# Side-chain swaps in a minibinder for a Deinococcus outer membrane protein

The target was an outer membrane protein beta-barrel domain-containing protein from Deinococcus, possibly a single domain of it.

Target sequence: MGAAYYSILQQNVGQMVRITAGNDQIYGGFGVRVTGDVALRGETPGNSLSGAVTYRGTTGRFDGILGVGAGYNFKNASTFGELSIGVDYRVVDRVAIFAEARQHYYFNGNINPNSRNLSSIAAGFKVRF

Starting binder: DEPDFFVEVDVPVDDGEGRKKAAKLQAKSFKKVVKVAEKNDASDVREAALEAVETIIDELKNQ

Predicted starting complex, target first:
């Protein structure tokens, strides 16, 4: 788990959902995505909306993905930059499972006690259509 | 159709009960979507993906 995400929730159990939509082939290996993080329950970093440019490389069924972007967190009214690295494994043509790590850096103040950094690790599946 | 568009569903939660529930819900949704995706109809896959997102959000929100 990302240290930043874990430390925000150490005192209380929080739940968030991350929903990303995008186009991963707008030009060659480059794509774009928009991500919404939605707080459902407990103590969380809060709701945010972000966008990123991605680069995808493919070897067999594996895709390596790098991302760089920026977003806005509505709970602390602050902008952040985003860097990400992830891997997809294509199960069938339109569905892959993935794991990714994203690092956020908050420009306008701390998102955690004593830190402008928020790390997250997520896994799930991607659907192409 | 839209073969270059994708929707990603993940739940970044801590390591407790929330993670176990989210993992079970994702696995259930994943199986449904893969079954639809095997027919490789982009419109059907899109509908299944959106239904999966709705189901995950509703289930977690109504705890």

All structures and binding effects described here were computed, and none was measured.

## The binder's strand and helices

The first variant was Phe6Asn+Val13His. On the binder's strand, Phe6 lay against the target's Thr20, Gly22, Asn23, Asp24 and Arg128, while the binder's loop residue Val13 grazed the target's Tyr5. The result was a predicted loss. The variant could not be placed reliably, perhaps because a small amide cannot cover the surface that the ring did.

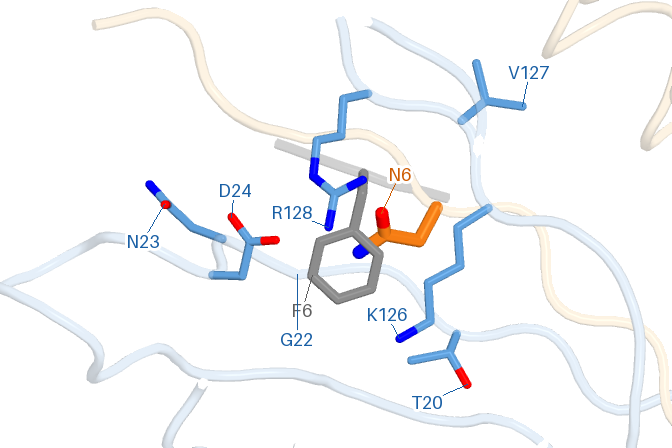
Phe6Asn overlaid on the earlier pose near Gly22, Asp24 and Arg128, with the old side chain gray, the new one orange and target residues blue. The close-ups each come from a single predicted structure, whose polar contacts are dashed; the description keeps to bonds found in a majority of the models.

Phe6Ser+Val45Trp+Leu60Ser changed the same ring and two residues of the second helix. Val45 had touched the target's Arg94 and Phe129, and Leu60 its Leu40 and Arg41. A loss was again predicted, with no dependable pose. The serines removed hydrophobic surface and tryptophan added bulk, and any of these could have been responsible.

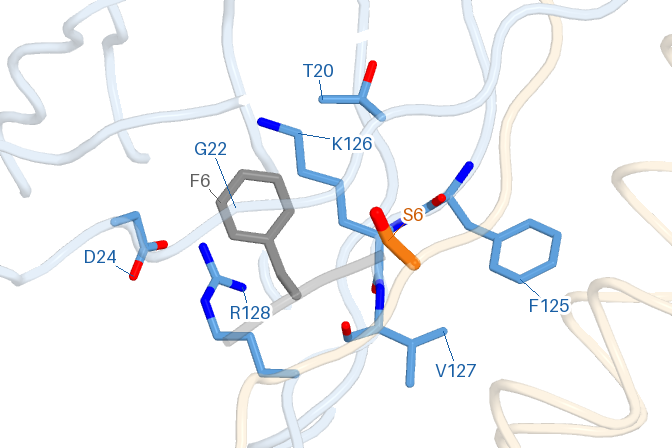
Phe6Ser overlaid on the earlier pose near the target's Thr20, Gly22 and Arg128.

In Gln26Leu+Gln63Leu, the first-helix Gln26 had only skimmed the target's Ala123, Gly124 and Phe125, and the terminal Gln63 had a backbone hydrogen bond to its Arg41. The pair brought a predicted loss. Its placement was too uncertain to reveal why.

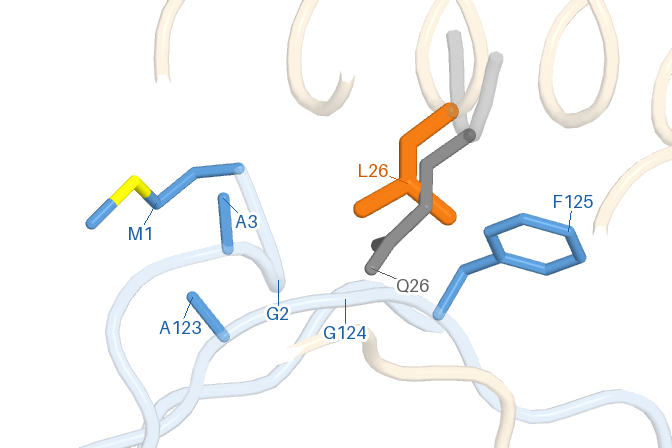
Gln26Leu near the target's Ala123, Gly124 and Phe125.

Asp10Ala+Gln26Leu combined the same helix swap with one on the strand, where Asp10 touched the target's Arg18, Phe98 and Ala122 and lay near the negative Glu100. This was a predicted gain, and both swaps were kept. Ala10 retained the backbone bond to Arg18 and met Phe98 and Ala123, while Leu26 settled against Phe125. The binder's Val13 bonded to the target's Ile121, although Glu8 lost its salt bridge to the target's Arg102. Relief of charge repulsion and better hydrophobic contact were both plausible contributors.

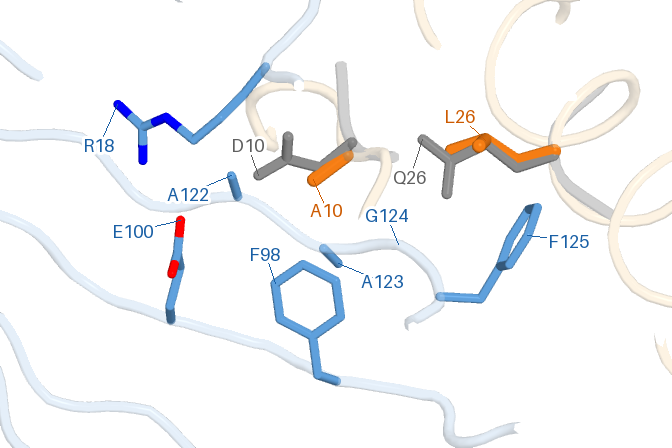
Asp10Ala+Gln26Leu with the target's Arg18, Phe98, Glu100 and Phe125.

## The N-terminal loop and the region around the target's last strand

Asp4Pro+Asn40Gly altered two loops. Asp4 now formed salt bridges with the target's Arg56 and Arg128, touched Gln25 and paired with the backbone of Asp24; Asn40 hydrogen-bonded to the target's Arg94. A predicted gain made this the best design so far. Pro4 kept the Asp24 and Gln25 contacts, Gly40 made no lasting ones, and the binder's Glu2 picked up Gln25 and a salt bridge to Arg56. Proline may have stiffened the approach to the strand while Glu2 took over some charge pairing.

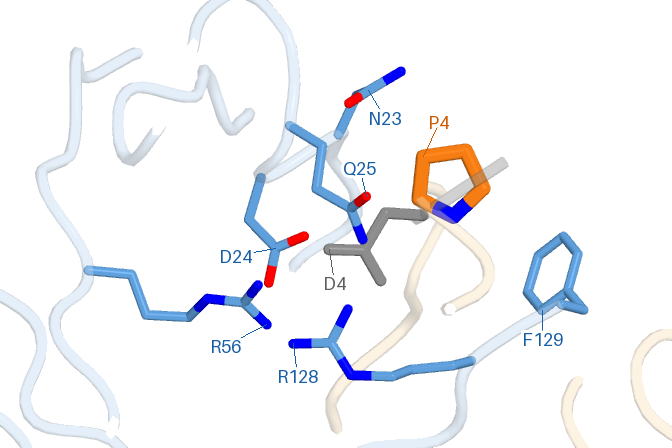
Asp4Pro beside the target's Asp24, Gln25, Arg56 and Arg128.

Phe6Trp+Arg46His enlarged the ring lying between the target's Gly22 and Arg128 and replaced a second-helix arginine that rested on its Phe129. The predicted loss was large. No trustworthy pose emerged, so crowding by the larger ring remained only one possible explanation.

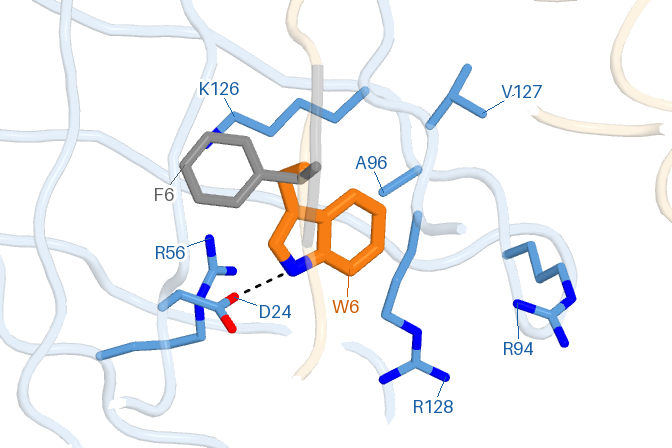
Phe6Trp near the target's Asp24, Lys126 and Arg128.

Phe30Tyr+Arg46Glu reversed the charge beside the target's Phe129 and added a hydroxyl to the first-helix Phe30, which sat among the target's Val91, Val95, Ile97 and Phe125. It gave a predicted loss. Both residues kept their partners, so the contacts did not explain it, though a hydroxyl may be poorly suited to such a hydrophobic patch.

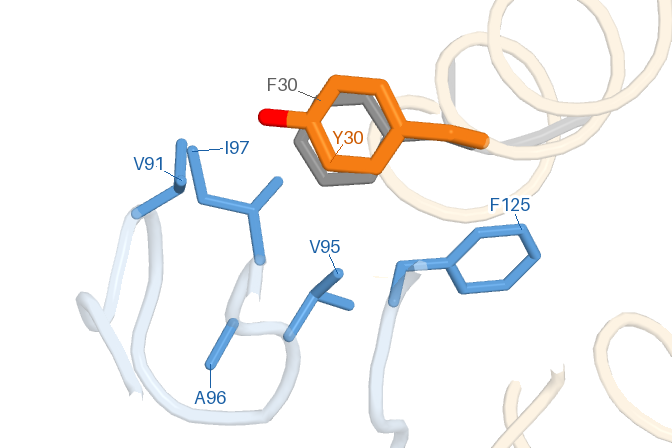
Phe30Tyr among the target's Val91, Val95, Ile97 and Phe125.

Next came Pro3Phe+Asp14Ser+Ala52Tyr. Pro3 lay against the target's Arg128 and Phe129, with backbone bonds to Gln25 and Arg128. The loop residue Asp14 brushed the target's Leu9, and the second-helix Ala52 its Phe125. A large predicted loss followed, and the binder's position became uncertain. Either new ring might have been too bulky for its site.

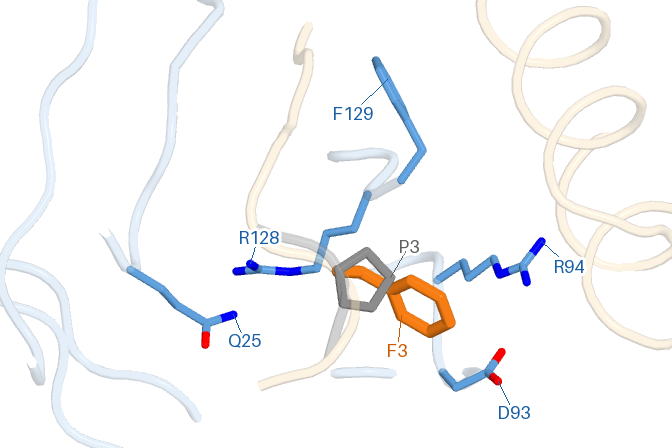
Pro3Phe near the target's Gln25, Arg128 and Phe129.

Pro3Ala+Gly16Phe put a smaller residue against the target's Arg128 and Phe129 and changed a first-helix glycine that had no regular partner. This too was a predicted loss. Ala3 stayed against both residues but lost the bond to Gln25, the binder's Glu2 lost salt bridges to the target's Arg56 and Arg90, and Phe16 found no partner. Proline may have been holding the N-terminus in place.

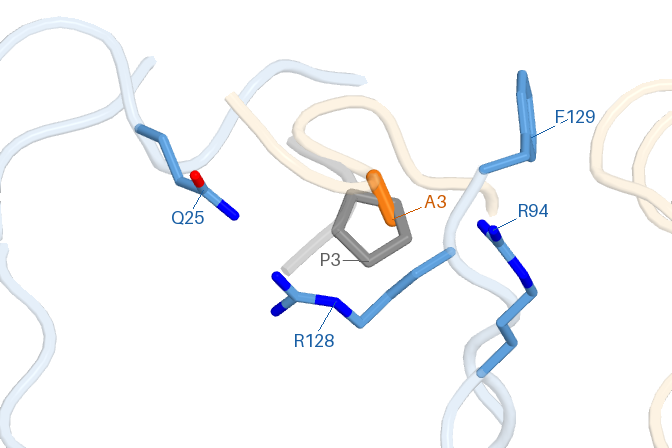
Pro3Ala with the target's Gln25, Arg128 and Phe129.

Pro4Tyr+Ala10Gln+Arg46Leu replaced the binder residues that met the target's Asp24 and Gln25, Phe98 and Ala123, and Phe129, respectively. The outcome was a large predicted loss, without a reliable pose. A looser loop or a crowded position 10 could have contributed, but the swaps could not be separated.

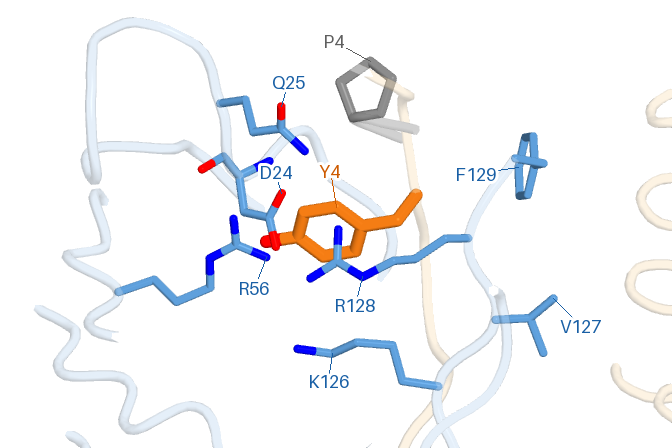
Pro4Tyr overlaid on the earlier pose near the target's Asp24, Gln25 and Arg56.

## The ends of the binder's strand and the second helix

In Val7Ile+Pro12Ile+Gly16Ser, Val7 had paired with the backbone of the target's Val127 and touched Phe129. Pro12, at the strand's end, rested on the target's Met16, and Gly16 was unengaged. The variant produced a large predicted gain, and all three swaps were carried forward. Ile7 kept the same partners and Ser16 had none. Ile12 formed a backbone hydrogen bond with Met16 and lay against Arg18 and Ala122, while the binder's Val13 released the target's Ile121. Proline lacks a backbone NH, so its replacement probably extended the strand pairing, although that swap was not tested alone.

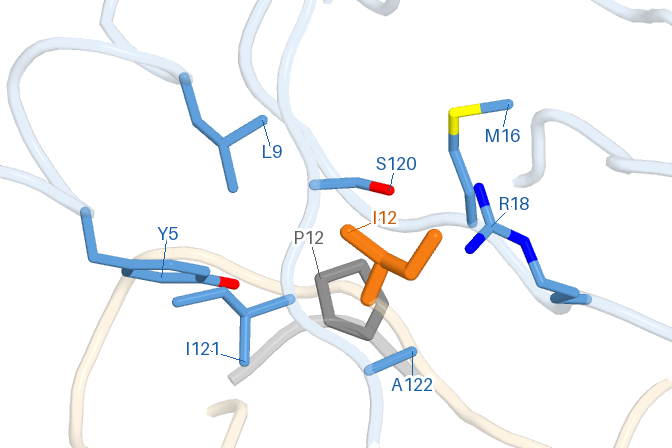
Pro12Ile with the target's Met16, Arg18 and Ala122.

Val13Ile+Leu60Val lengthened a binder loop residue that grazed the target's Gly14 and Gln15, and shortened the helix residue touching its Leu40 and Arg41. A large loss was predicted. Ile13 bonded to the backbone of the target's Ile121 and touched Ala122, which Ile12 no longer reached. Val60 met Gln15 and Leu40 but lacked the bond to Arg41. The new contacts apparently did not make up for the disturbance.

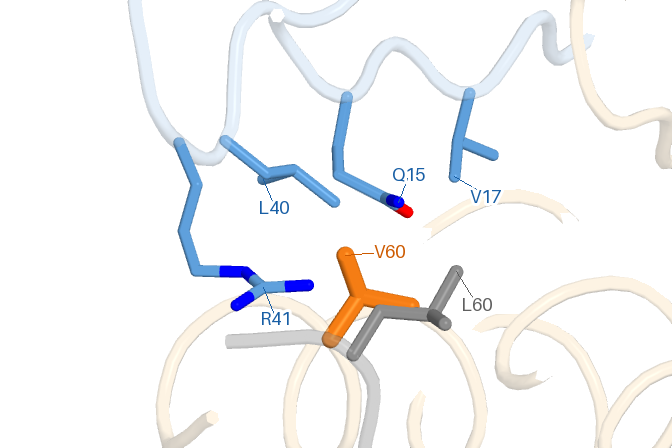
Leu60Val near the target's Gln15, Val17, Leu40 and Arg41.

Phe5Leu+Gln63Leu removed a ring at the strand's start, lying against the target's Asn23 and Phe129, and changed the terminal residue bonded to its Arg41. It came out as a predicted loss. Leu5 preserved the contacts and backbone pairing, but Leu63 only brushed Arg41. Losing either the aromatic surface or the terminal bond could have mattered.

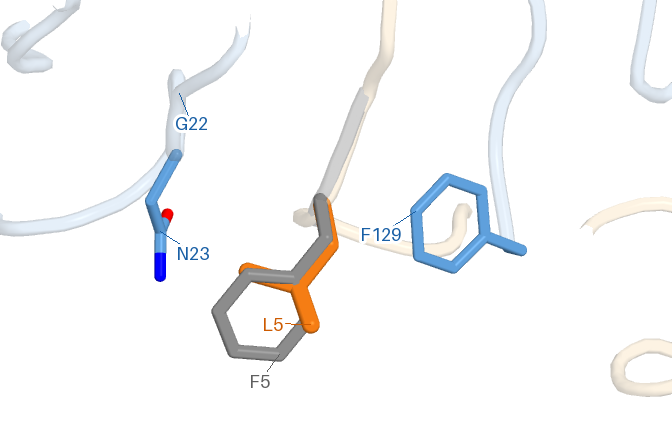
Phe5Leu beside the target's Gly22, Asn23 and Phe129.

Gly18Asp+Leu60Val+Lys61Arg changed an unengaged first-helix glycine and two residues touching the target's Leu40. Predicted binding was essentially unchanged, and the swaps were not kept. Asp18 hydrogen-bonded to the target's Gln15, Val60 touched Gln15, Val17 and Leu40, and Arg61 stayed on Leu40. Since valine was tolerated here, Val13Ile became the likelier cause of the earlier large loss, unless the accompanying swaps were compensating.

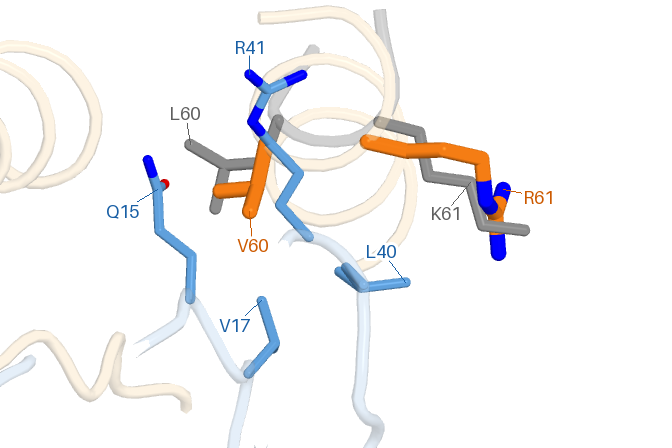
Leu60Val+Lys61Arg with the target's Gln15, Val17, Leu40 and Arg41.

In Val11Leu+Asp14Asn+Gln63Leu, the strand residue Val11 had paired with the backbone of the target's Ala123, Asp14 had touched the target's Val13, and Gln63 had bonded to its Arg41. The predicted loss was large. Leu11 and Leu63 kept their backbone bonds, but Asn14 only skimmed the target's Val13 and Gly14. The binder's Ile12 shifted from Ala122 toward Met16, and its Ile56 left Phe125. These modest changes did not clearly account for so large an effect.

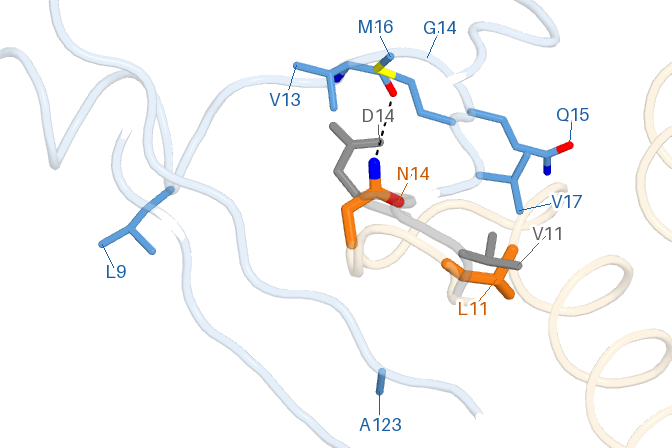
Asp14Asn+Val11Leu near the target's Val13, Gly14, Met16 and Ala123.

Val11Leu+Lys61Arg revisited the binder positions facing the target's Ala123 and Leu40. No appreciable change was predicted, and the best design so far stood. Leu11 retained its backbone bond, while Arg61 only grazed Leu40 and its neighbours. The shifts at the binder's Ile12 and Ile56 recurred without a penalty, pointing to Asp14Asn, Gln63Leu or both as the source of the preceding loss.

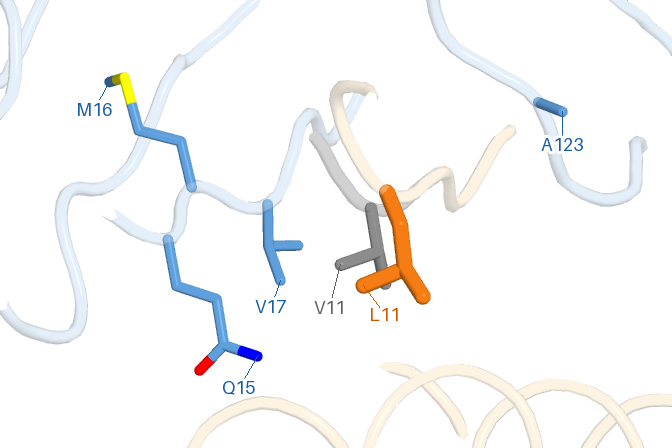
Val11Leu with the target's Gln15, Met16, Val17 and Ala123.

## The aromatic contacts of the strand and first helix

Phe6Leu+Phe30Tyr changed one ring spanning the target's Thr20 through Asp24, Lys126 and Arg128, and another in the patch around its Val95 and Phe125. The pair gave a predicted loss. Leu6 kept the backbone bond to Gly22 but otherwise reached only Asp24 and Arg128, and Tyr30 lost Val95. The binder's Glu2 also lost its salt bridge to the target's Arg56. Reduced coverage at either site was a plausible cause.

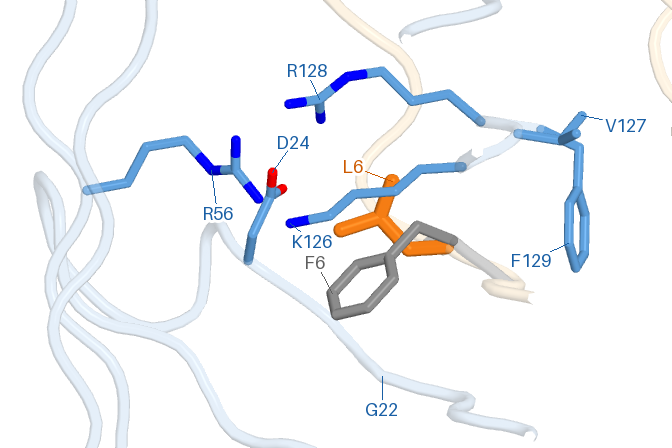
Phe6Leu near the target's Gly22, Asp24, Lys126 and Arg128.

## The complete interface

The best design overall carried Asp4Pro+Val7Ile+Asp10Ala+Pro12Ile+Gly16Ser+Gln26Leu+Asn40Gly. It showed a large predicted gain over the starting binder, and its interface was modelled with confidence.

Final binder: DEPPFFIEVAVIVDDSEGRKKAAKLLAKSFKKVVKVAEKGDASDVREAALEAVETIIDELKNQ

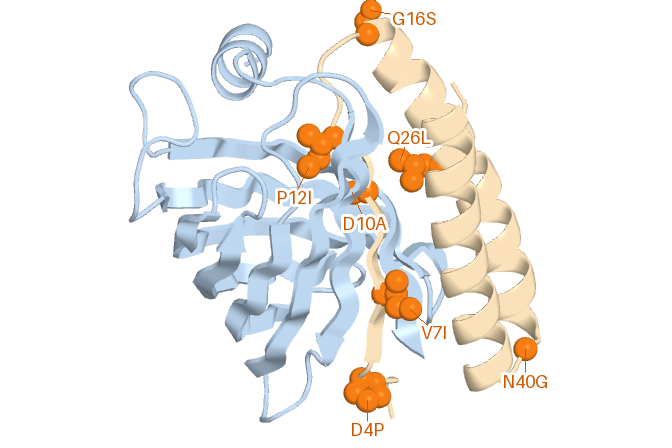
The final complex, with the target pale blue, the binder pale orange and side chains that differ from the start as orange spheres.

The predictions favored a binder strand that paired on both edges. Binder positions 5, 7, 9 and 11 bonded to the target's backbone from Phe129 to Ala123, and positions 6, 8, 10 and 12 from Gly22 to Met16. Preferred designs had phenylalanines at 5 and 6, a small uncharged residue at 10 near the target's Phe98 and Glu100, and branched hydrophobic residues at 7 and 12, the latter supplying a backbone NH. Ahead of the strand, they had prolines at 3 and 4 and an acidic Glu2 facing the target's Arg56, Arg90 and Arg128.

On the helices, the predictions favored hydrophobic side chains. The binder's Leu26, Phe30 and Val33 covered the target's surface around Phe125, and Val53, Ile57 and Leu60 met its Val17, Ile19 and Leu40. Leucine at binder position 11 and valine at 60 appeared tolerable.

The changes to avoid, on these predictions, were replacing the binder's Pro3, Phe6, Val13, Asp14, Arg46 or Gln63 with the residues tried, or adding a hydroxyl to Phe30. Every variant containing such a swap showed a predicted loss, although each also carried other swaps, so the evidence against any single one remained indirect.